Mutations in a nanobody designed against glutamyl-tRNA amidotransferase

The target was a gammaproteobacterial glutamyl-tRNA amidotransferase, or possibly one domain of it: MTSSFKLDEDFEYFLEKFSTPFEQVPCSTETINRYKGKLPSRLLEYWREYGFCGFHDGLFWIVNPEDFEDIVDEWLSPTDILDHDIYHVFARNAFGDLFLWGEETGQKYKLSTSKGWIIEREGDPRPEHNSRIEWFFGGQTIDLHDIDDEDDNPLFEQCVKNLGALKSDEMFGFVPSLIAGGETKLENIHKVNIFVHLSLLAQFGQIEVLDKNALRKKAFGL

The starting binder was a 118-residue nanobody: QVKLEESGGGLVQAGGSLRLSCAASGSILKFLFMGWFRQAPGKEREFVADIWIEDGAIYYADSVKGRFTIYRDNYKNTVYLQMNSLKPEDTAVYYCNALDNTSLRAYWGQGTQVTVSS

Folding the sequences together gives this model.
């Protein structure tokens, strides 16, 4: 067996930063066939090679979109977003950010579930082109997915020390939730079931869709 | 704690150029976006330009489009604003800003004065 056939340079760079995957679940041929022509062929190649898996004690996950269909519906159905495309969660992180791929629009929406925000981007004019998904993985860093407390101390490593690494169905959730006025503090973080927690957050009815202008106004005023 | 430090302001003749720099004390890769606002005396603070870190998207206010260029150097954790064809109405204190991608905490620099004389 030769090691000469690595995946693309961007994914190899992602692996340098996030190390080897754990909790790997092989991707079945049935699952590949379900998403063929709907998601970039490069993402399906990642699934063939690594399956669905976690990285860095559960900080970042390549997920099976089928497992998140109900969550997508719960979070997006109060909006008009589902009128425009079909969206699939292809990645998530330890704190419940969900990375969506639209069949016609690519990376148009990201769910910041801890904040109750749906962050709207421009999307991709050619979502079937593999370069966008390659750049997505090449651009990921540990710091991008961590949360700092009010004193700028990163929280993920301490969560792992206190609560252990995450399993594929687990996340670090704030209790009380940040949506309900909870504080970004280590003692408020619990290891929770991701599907139960995200479903509960969706049900509290405080979801905002923020395009780039709205997000600037929210963060900095006008 | 992240700090943003602006430099490059000063006095310039109309039609001239300046380059502003905003250096972050930590990695800019953790930001959702970095950019610039400005505030002229007696006026409200207004958006100038920003760059969105994940996808590289760049946005300009209409008043500066075509004259100003924003770009970044991830290695130096710095964002630049090249200001060409400067006009007296560009006179303002220019503030660097950034938004943390995950906590959504907002950061501001202390500002740098740009004065464009007629």

The target site included an acidic loop from Asp146 to Asp152, a patch around Lys115 and Trp117, and a helix bearing Lys212, Leu215, Arg216, Ala219 and Phe220. Numbering is sequential along each chain and follows no antibody scheme. All structures and binding outcomes came from computation, not measurement.

T102I/S103M/L104F, in CDR3, was predicted to weaken binding greatly relative to the start. Binder Thr102 had hydrogen bonded to the backbone of target Leu144 and Asp146, while binder Ser103 grazed target Lys115 and binder Leu104 rested on target Trp117. Isoleucine cannot make those side-chain bonds, but without a reliable pose the cause remained uncertain.

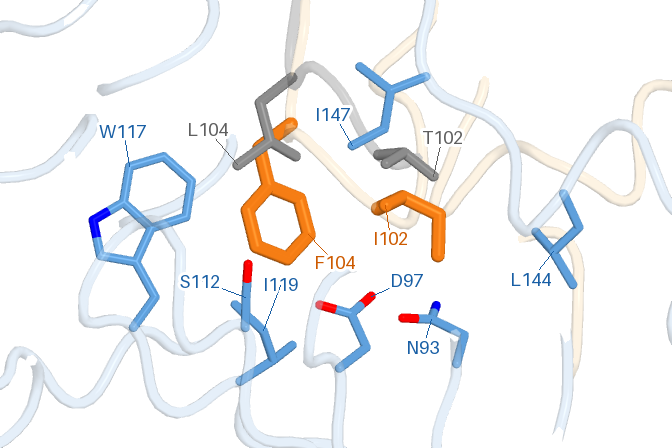
T102I and L104F are shown near target Trp117, Leu144 and Ile147, with old side chains gray, new ones orange and target residues blue. Each close-up shows one of several predicted models, with close polar atoms joined by dashes; the text counts only contacts that most of the models share.

With F33I/Y59F/N97H, predicted binding weakened sharply. Binder Phe33 and Asn97 had both contacted target Phe220, and binder Tyr59 had hydrogen bonded to target Glu122 and Lys212. Losing the Phe33 ring or the Tyr59 hydroxyl may have mattered, although the variant could not be placed with confidence.

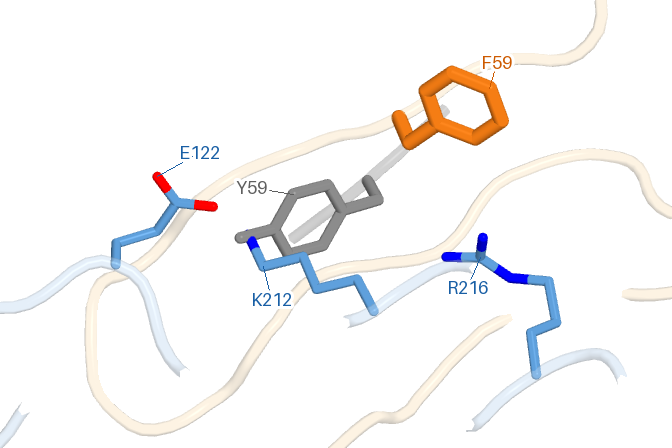
Y59F is shown with target Glu122, Lys212 and Arg216.

T102K was predicted to enhance affinity and became the running best. Binder Lys102 kept a hydrogen bond to the backbone of target Asp146, exchanged the one to Leu144 for Asp143, and lay against Leu144. Its longer side chain may have reached the backbone carbonyls more comfortably. Binder Arg45 also gained contact with target Phe220.

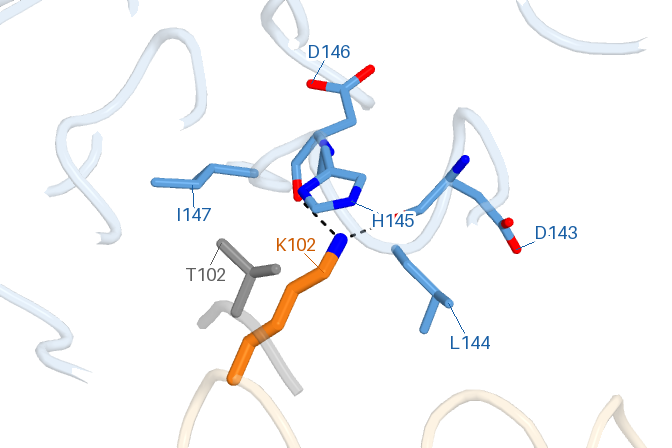
T102K is shown with target Asp143, Leu144 and Asp146.

F33I/N97L/K102R seemed to hurt modelled binding badly. Binder Phe33 had covered target Leu215, Arg216 and Ala219, whereas the new Ile33 and Leu97 both settled on target Phe220. Binder Arg102 added a salt bridge to target Asp148, which may not have offset the reduced coverage of the helix.

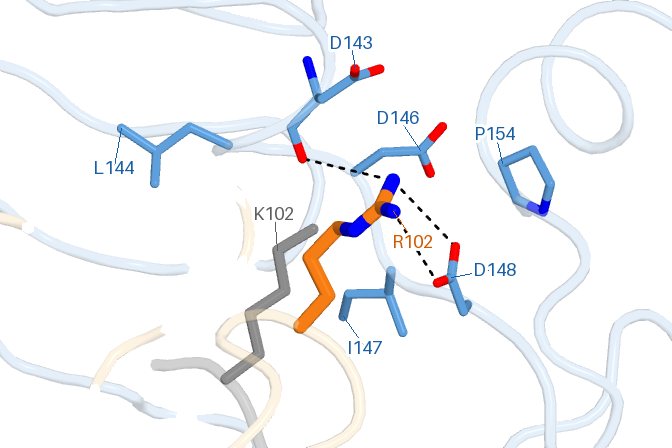
K102R is shown with target Asp143, Asp146 and Asp148.

The expected effect of F33H/N97E/N101S on affinity was strongly detrimental. Binder Asn97 and Asn101 had made only marginal contact, and no dependable pose emerged. A more polar ring and a new charge may have suited the helix's hydrophobic face poorly.

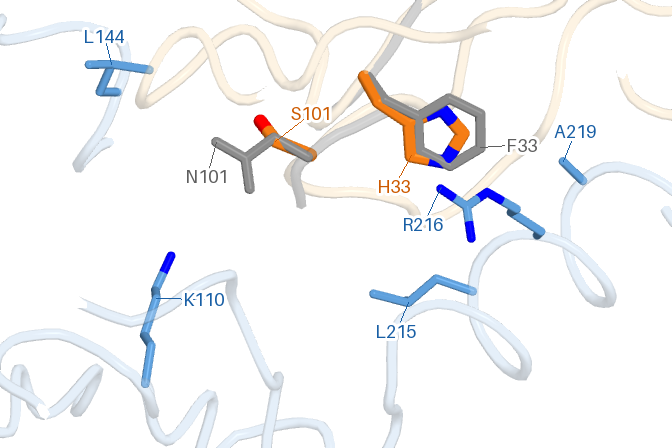
F33H and N101S are laid onto the earlier pose beside target Lys110, Leu144, Leu215 and Arg216.

The binding prediction for E54D/Y59R/S103M was a loss. Binder Asp54 retained the salt bridge to target Arg121, and binder Met103 met target Lys115. Binder Arg59, however, lacked tyrosine's hydrogen bond to target Glu122 and sat near target Arg216, suggesting charge repulsion.

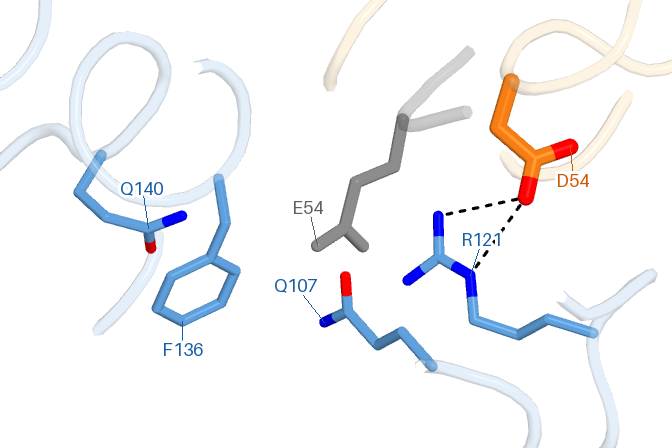
E54D is shown with target Arg121, Phe136 and Gln140.

L99Y/R105K/A106L greatly strengthened predicted binding and joined T102K in the running best. Binder Arg105 had lacked a stable partner, but Lys105 formed a salt bridge with target Asp152 and hydrogen bonds to the backbone of Asp149 and Glu150. Binder Tyr99 kept contact with target Ala219 but left Leu215, and binder Leu106 reached target Phe220 where alanine had met Ala219. Charge pairing and fuller hydrophobic packing may both have helped, but the pose also shifted, and no single mutation could be credited.

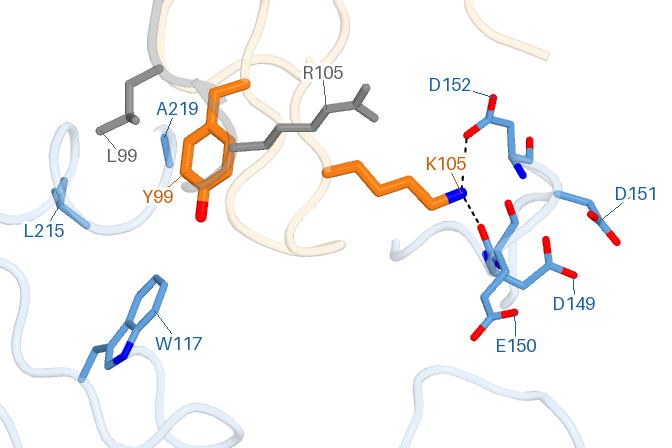
L99Y and R105K are shown with target Asp149, Glu150, Asp152 and Ala219.

With K30R, computed binding weakened. Either binder side chain formed a salt bridge with target Asp148, so that contact did not explain the result. The bulkier arginine may have nudged the interface, since binder Val2, Leu32 and Asn97 lost contacts with target Asp152, Leu215 and Phe220, respectively.

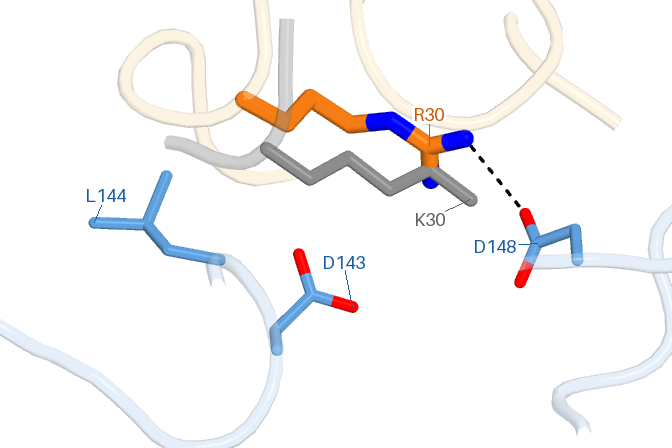
K30R is shown with target Asp143, Leu144 and Asp148.

N101S, compared with the running best, was predicted to roughly preserve affinity and was not kept. Both binder residues only brushed target Lys115 and Trp117, so the amide probably contributed little.

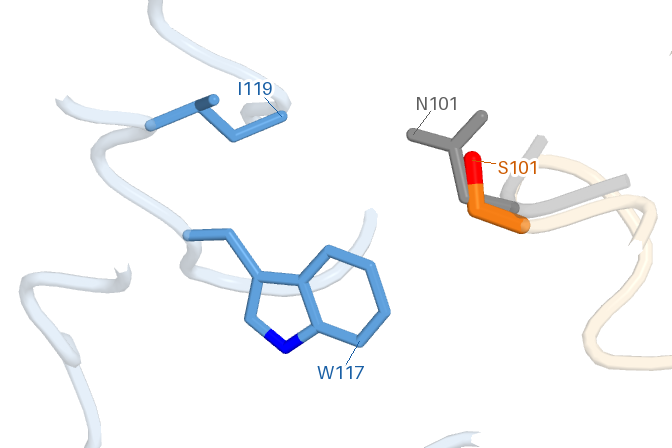
N101S is shown with target Trp117 and Ile119.

L29N/K30R/K102Q appeared to hurt predicted binding. Binder position 29 stayed peripheral, while binder Gln102 bonded to the backbone of target Asp143 and lacked lysine's backbone hydrogen bond to target Lys115. Binder Arg30 kept its salt bridge, but contacts from binder Val2 and Leu32 disappeared as they had with K30R alone, which may account for the decline.

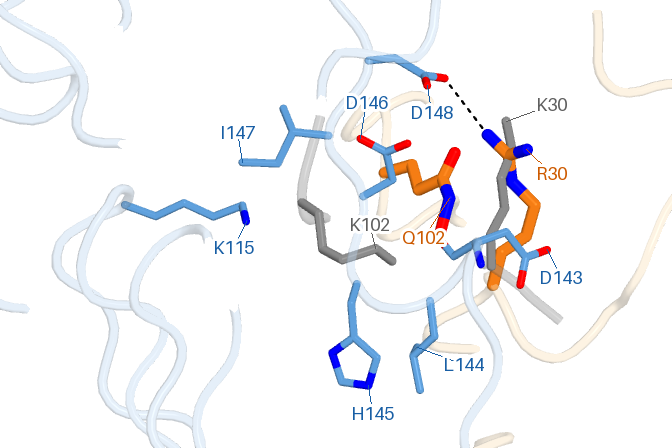
K102Q and K30R are shown with target Lys115, Asp143 and Asp148.

The computed effect of L32D/N101S/K102Q on affinity was beneficial, and all three mutations entered the running best. Binder Gln102 kept the backbone hydrogen bond to target Lys115, added bonds to target Asp97 and the His145 backbone, and lay against Ile147. An amide can both donate and accept hydrogen bonds, which may suit this polar pocket. Binder Ser101 bonded through its backbone to target Lys115, and binder Asp32, like leucine, touched target Leu215. N101S alone had been neutral, but the contributions were otherwise unresolved.

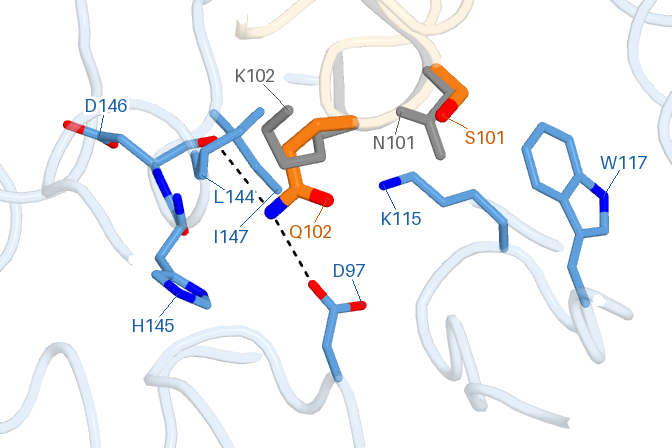
K102Q and N101S are shown with target Asp97, Lys115, His145 and Ile147.

For D50Y/Y59I/S101G, the prediction was a loss of binding. Binder Tyr50 replaced a salt bridge to target Arg216 with packing alone, binder Ile59 lost tyrosine's contact with target Lys212, and binder Gly101 lost the backbone bond to target Lys115. Any of these could have contributed.

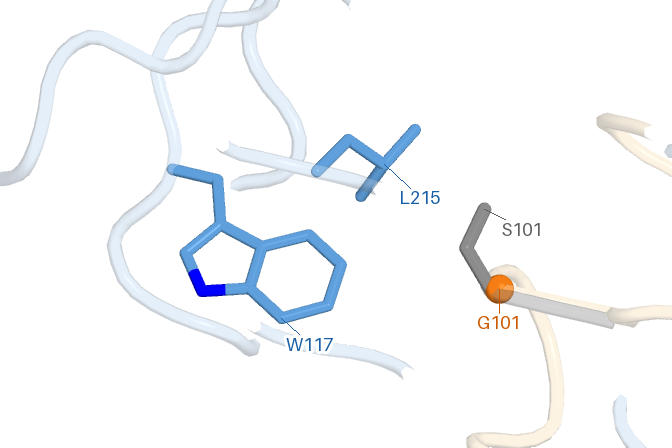
S101G is shown with target Trp117 and Leu215.

S101R/Q102K/L104V greatly weakened modelled binding. Binder Arg101 gained packing but brought a positive charge near target Lys110. Binder Lys102 gave up the bonds to target Asp97 and His145, and the shorter binder Val104 no longer reached target Trp117. Repulsion and lost contacts were both plausible causes.

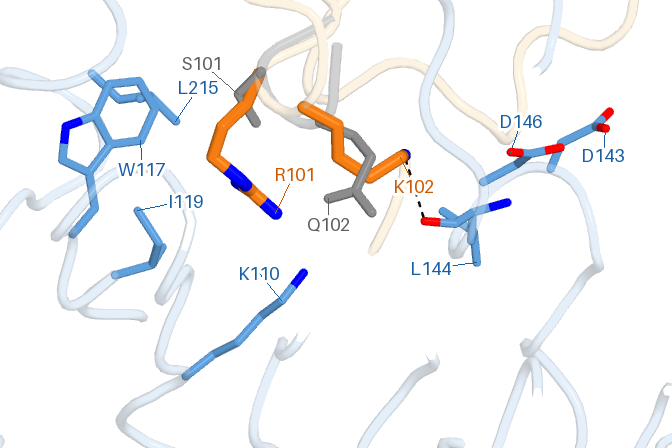
Q102K and S101R are shown with target Lys110, Trp117 and Leu144.

With Y107R, predicted binding held about steady, and the running best stayed unchanged. Binder Arg107 replaced a hydrogen bond to target Asp152 with salt bridges to Asp148 and Asp152, while binder Lys105 lost packing against target Glu150. The cost of stripping water from the charges may have cancelled any benefit.

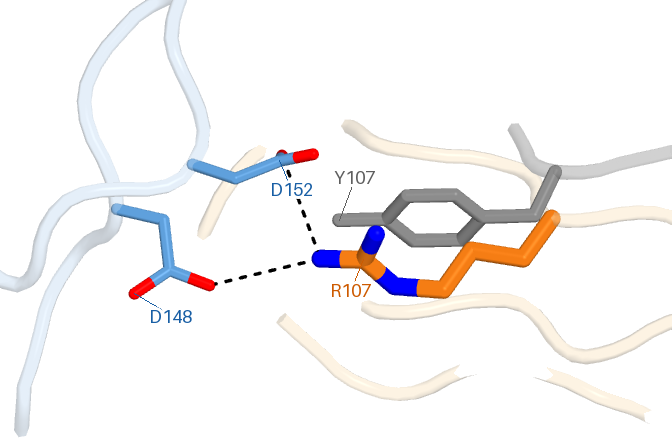
Y107R is shown with target Asp148 and Asp152.

K30G/F33L/L106A was predicted to reduce affinity severely. It removed the binder's charged partner for target Asp148 and shrank two side chains that had rested on target Phe220. Both regions may have loosened, but there was no trustworthy pose to confirm this.

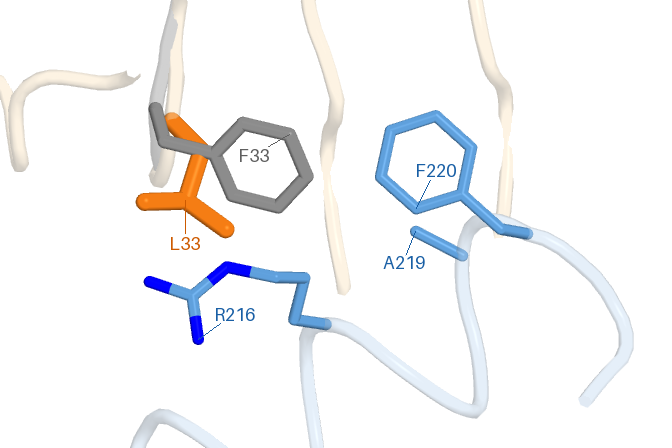
F33L is laid onto the earlier pose beside target Arg216, Ala219 and Phe220.

Q102F seemed to hurt computed binding greatly. Binder Phe102 contacted target Asn93, Asp97 and Leu144 through Asp146 but made none of glutamine's hydrogen bonds. Binder Ser101 also lost its bond to target Lys115, and binder Lys30 switched from target Asp148 to Asp143. This single mutation suggested that packing could not replace hydrogen bonding in the pocket.

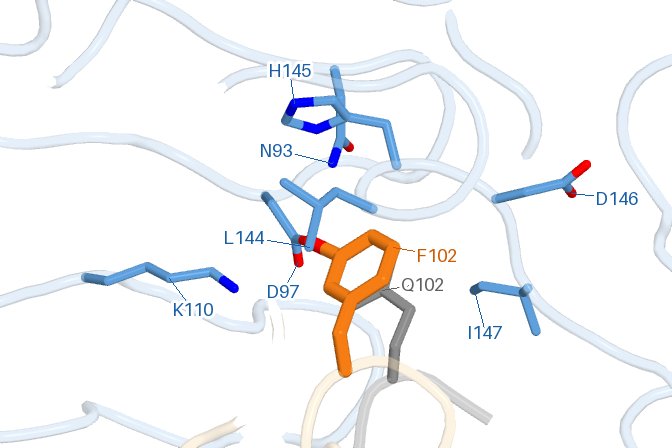
Q102F is shown with target Asn93, Asp97, Leu144, His145 and Asp146.

The best design overall carried L32D/L99Y/N101S/T102Q/R105K/A106L, had a confidently modelled interface and was predicted to bind far better than the start: QVKLEESGGGLVQAGGSLRLSCAASGSILKFDFMGWFRQAPGKEREFVADIWIEDGAIYYADSVKGRFTIYRDNYKNTVYLQMNSLKPEDTAVYYCNAYDSQSLKLYWGQGTQVTVSS

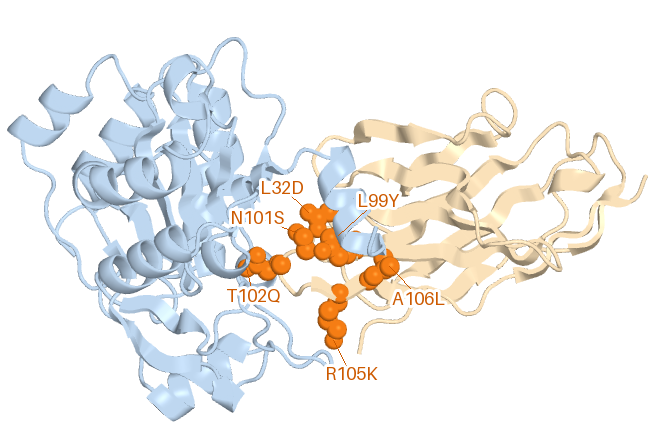
The final complex is shown with the target pale blue, the binder pale orange and side chains that differ from the start as orange spheres.

The predictions favored a hydrogen-bonding side chain at binder position 102, where lysine improved on threonine and glutamine served in the best combination. They favored lysines at binder positions 30 and 105, facing target Asp148 and Asp152. Against the target helix, the favored design placed large aromatic or aliphatic residues, binder Phe33, Trp52, Tyr99 and Leu106, while binder Leu104 covered target Trp117. Binder Asp50, Glu54 and Asp55 paired with target Arg216, Arg121 and Lys212, respectively. Most of these preferences rested on contacts or grouped mutations.

The clearest things to avoid in the binder were phenylalanine at 102 and arginine at 30, each predicted to weaken binding alone. Replacing binder Phe33 or Tyr59, or placing positive charge beside target Lys110 or Arg216, was also disfavored, though only tested in combination. Extra salt bridges did not guarantee a predicted gain.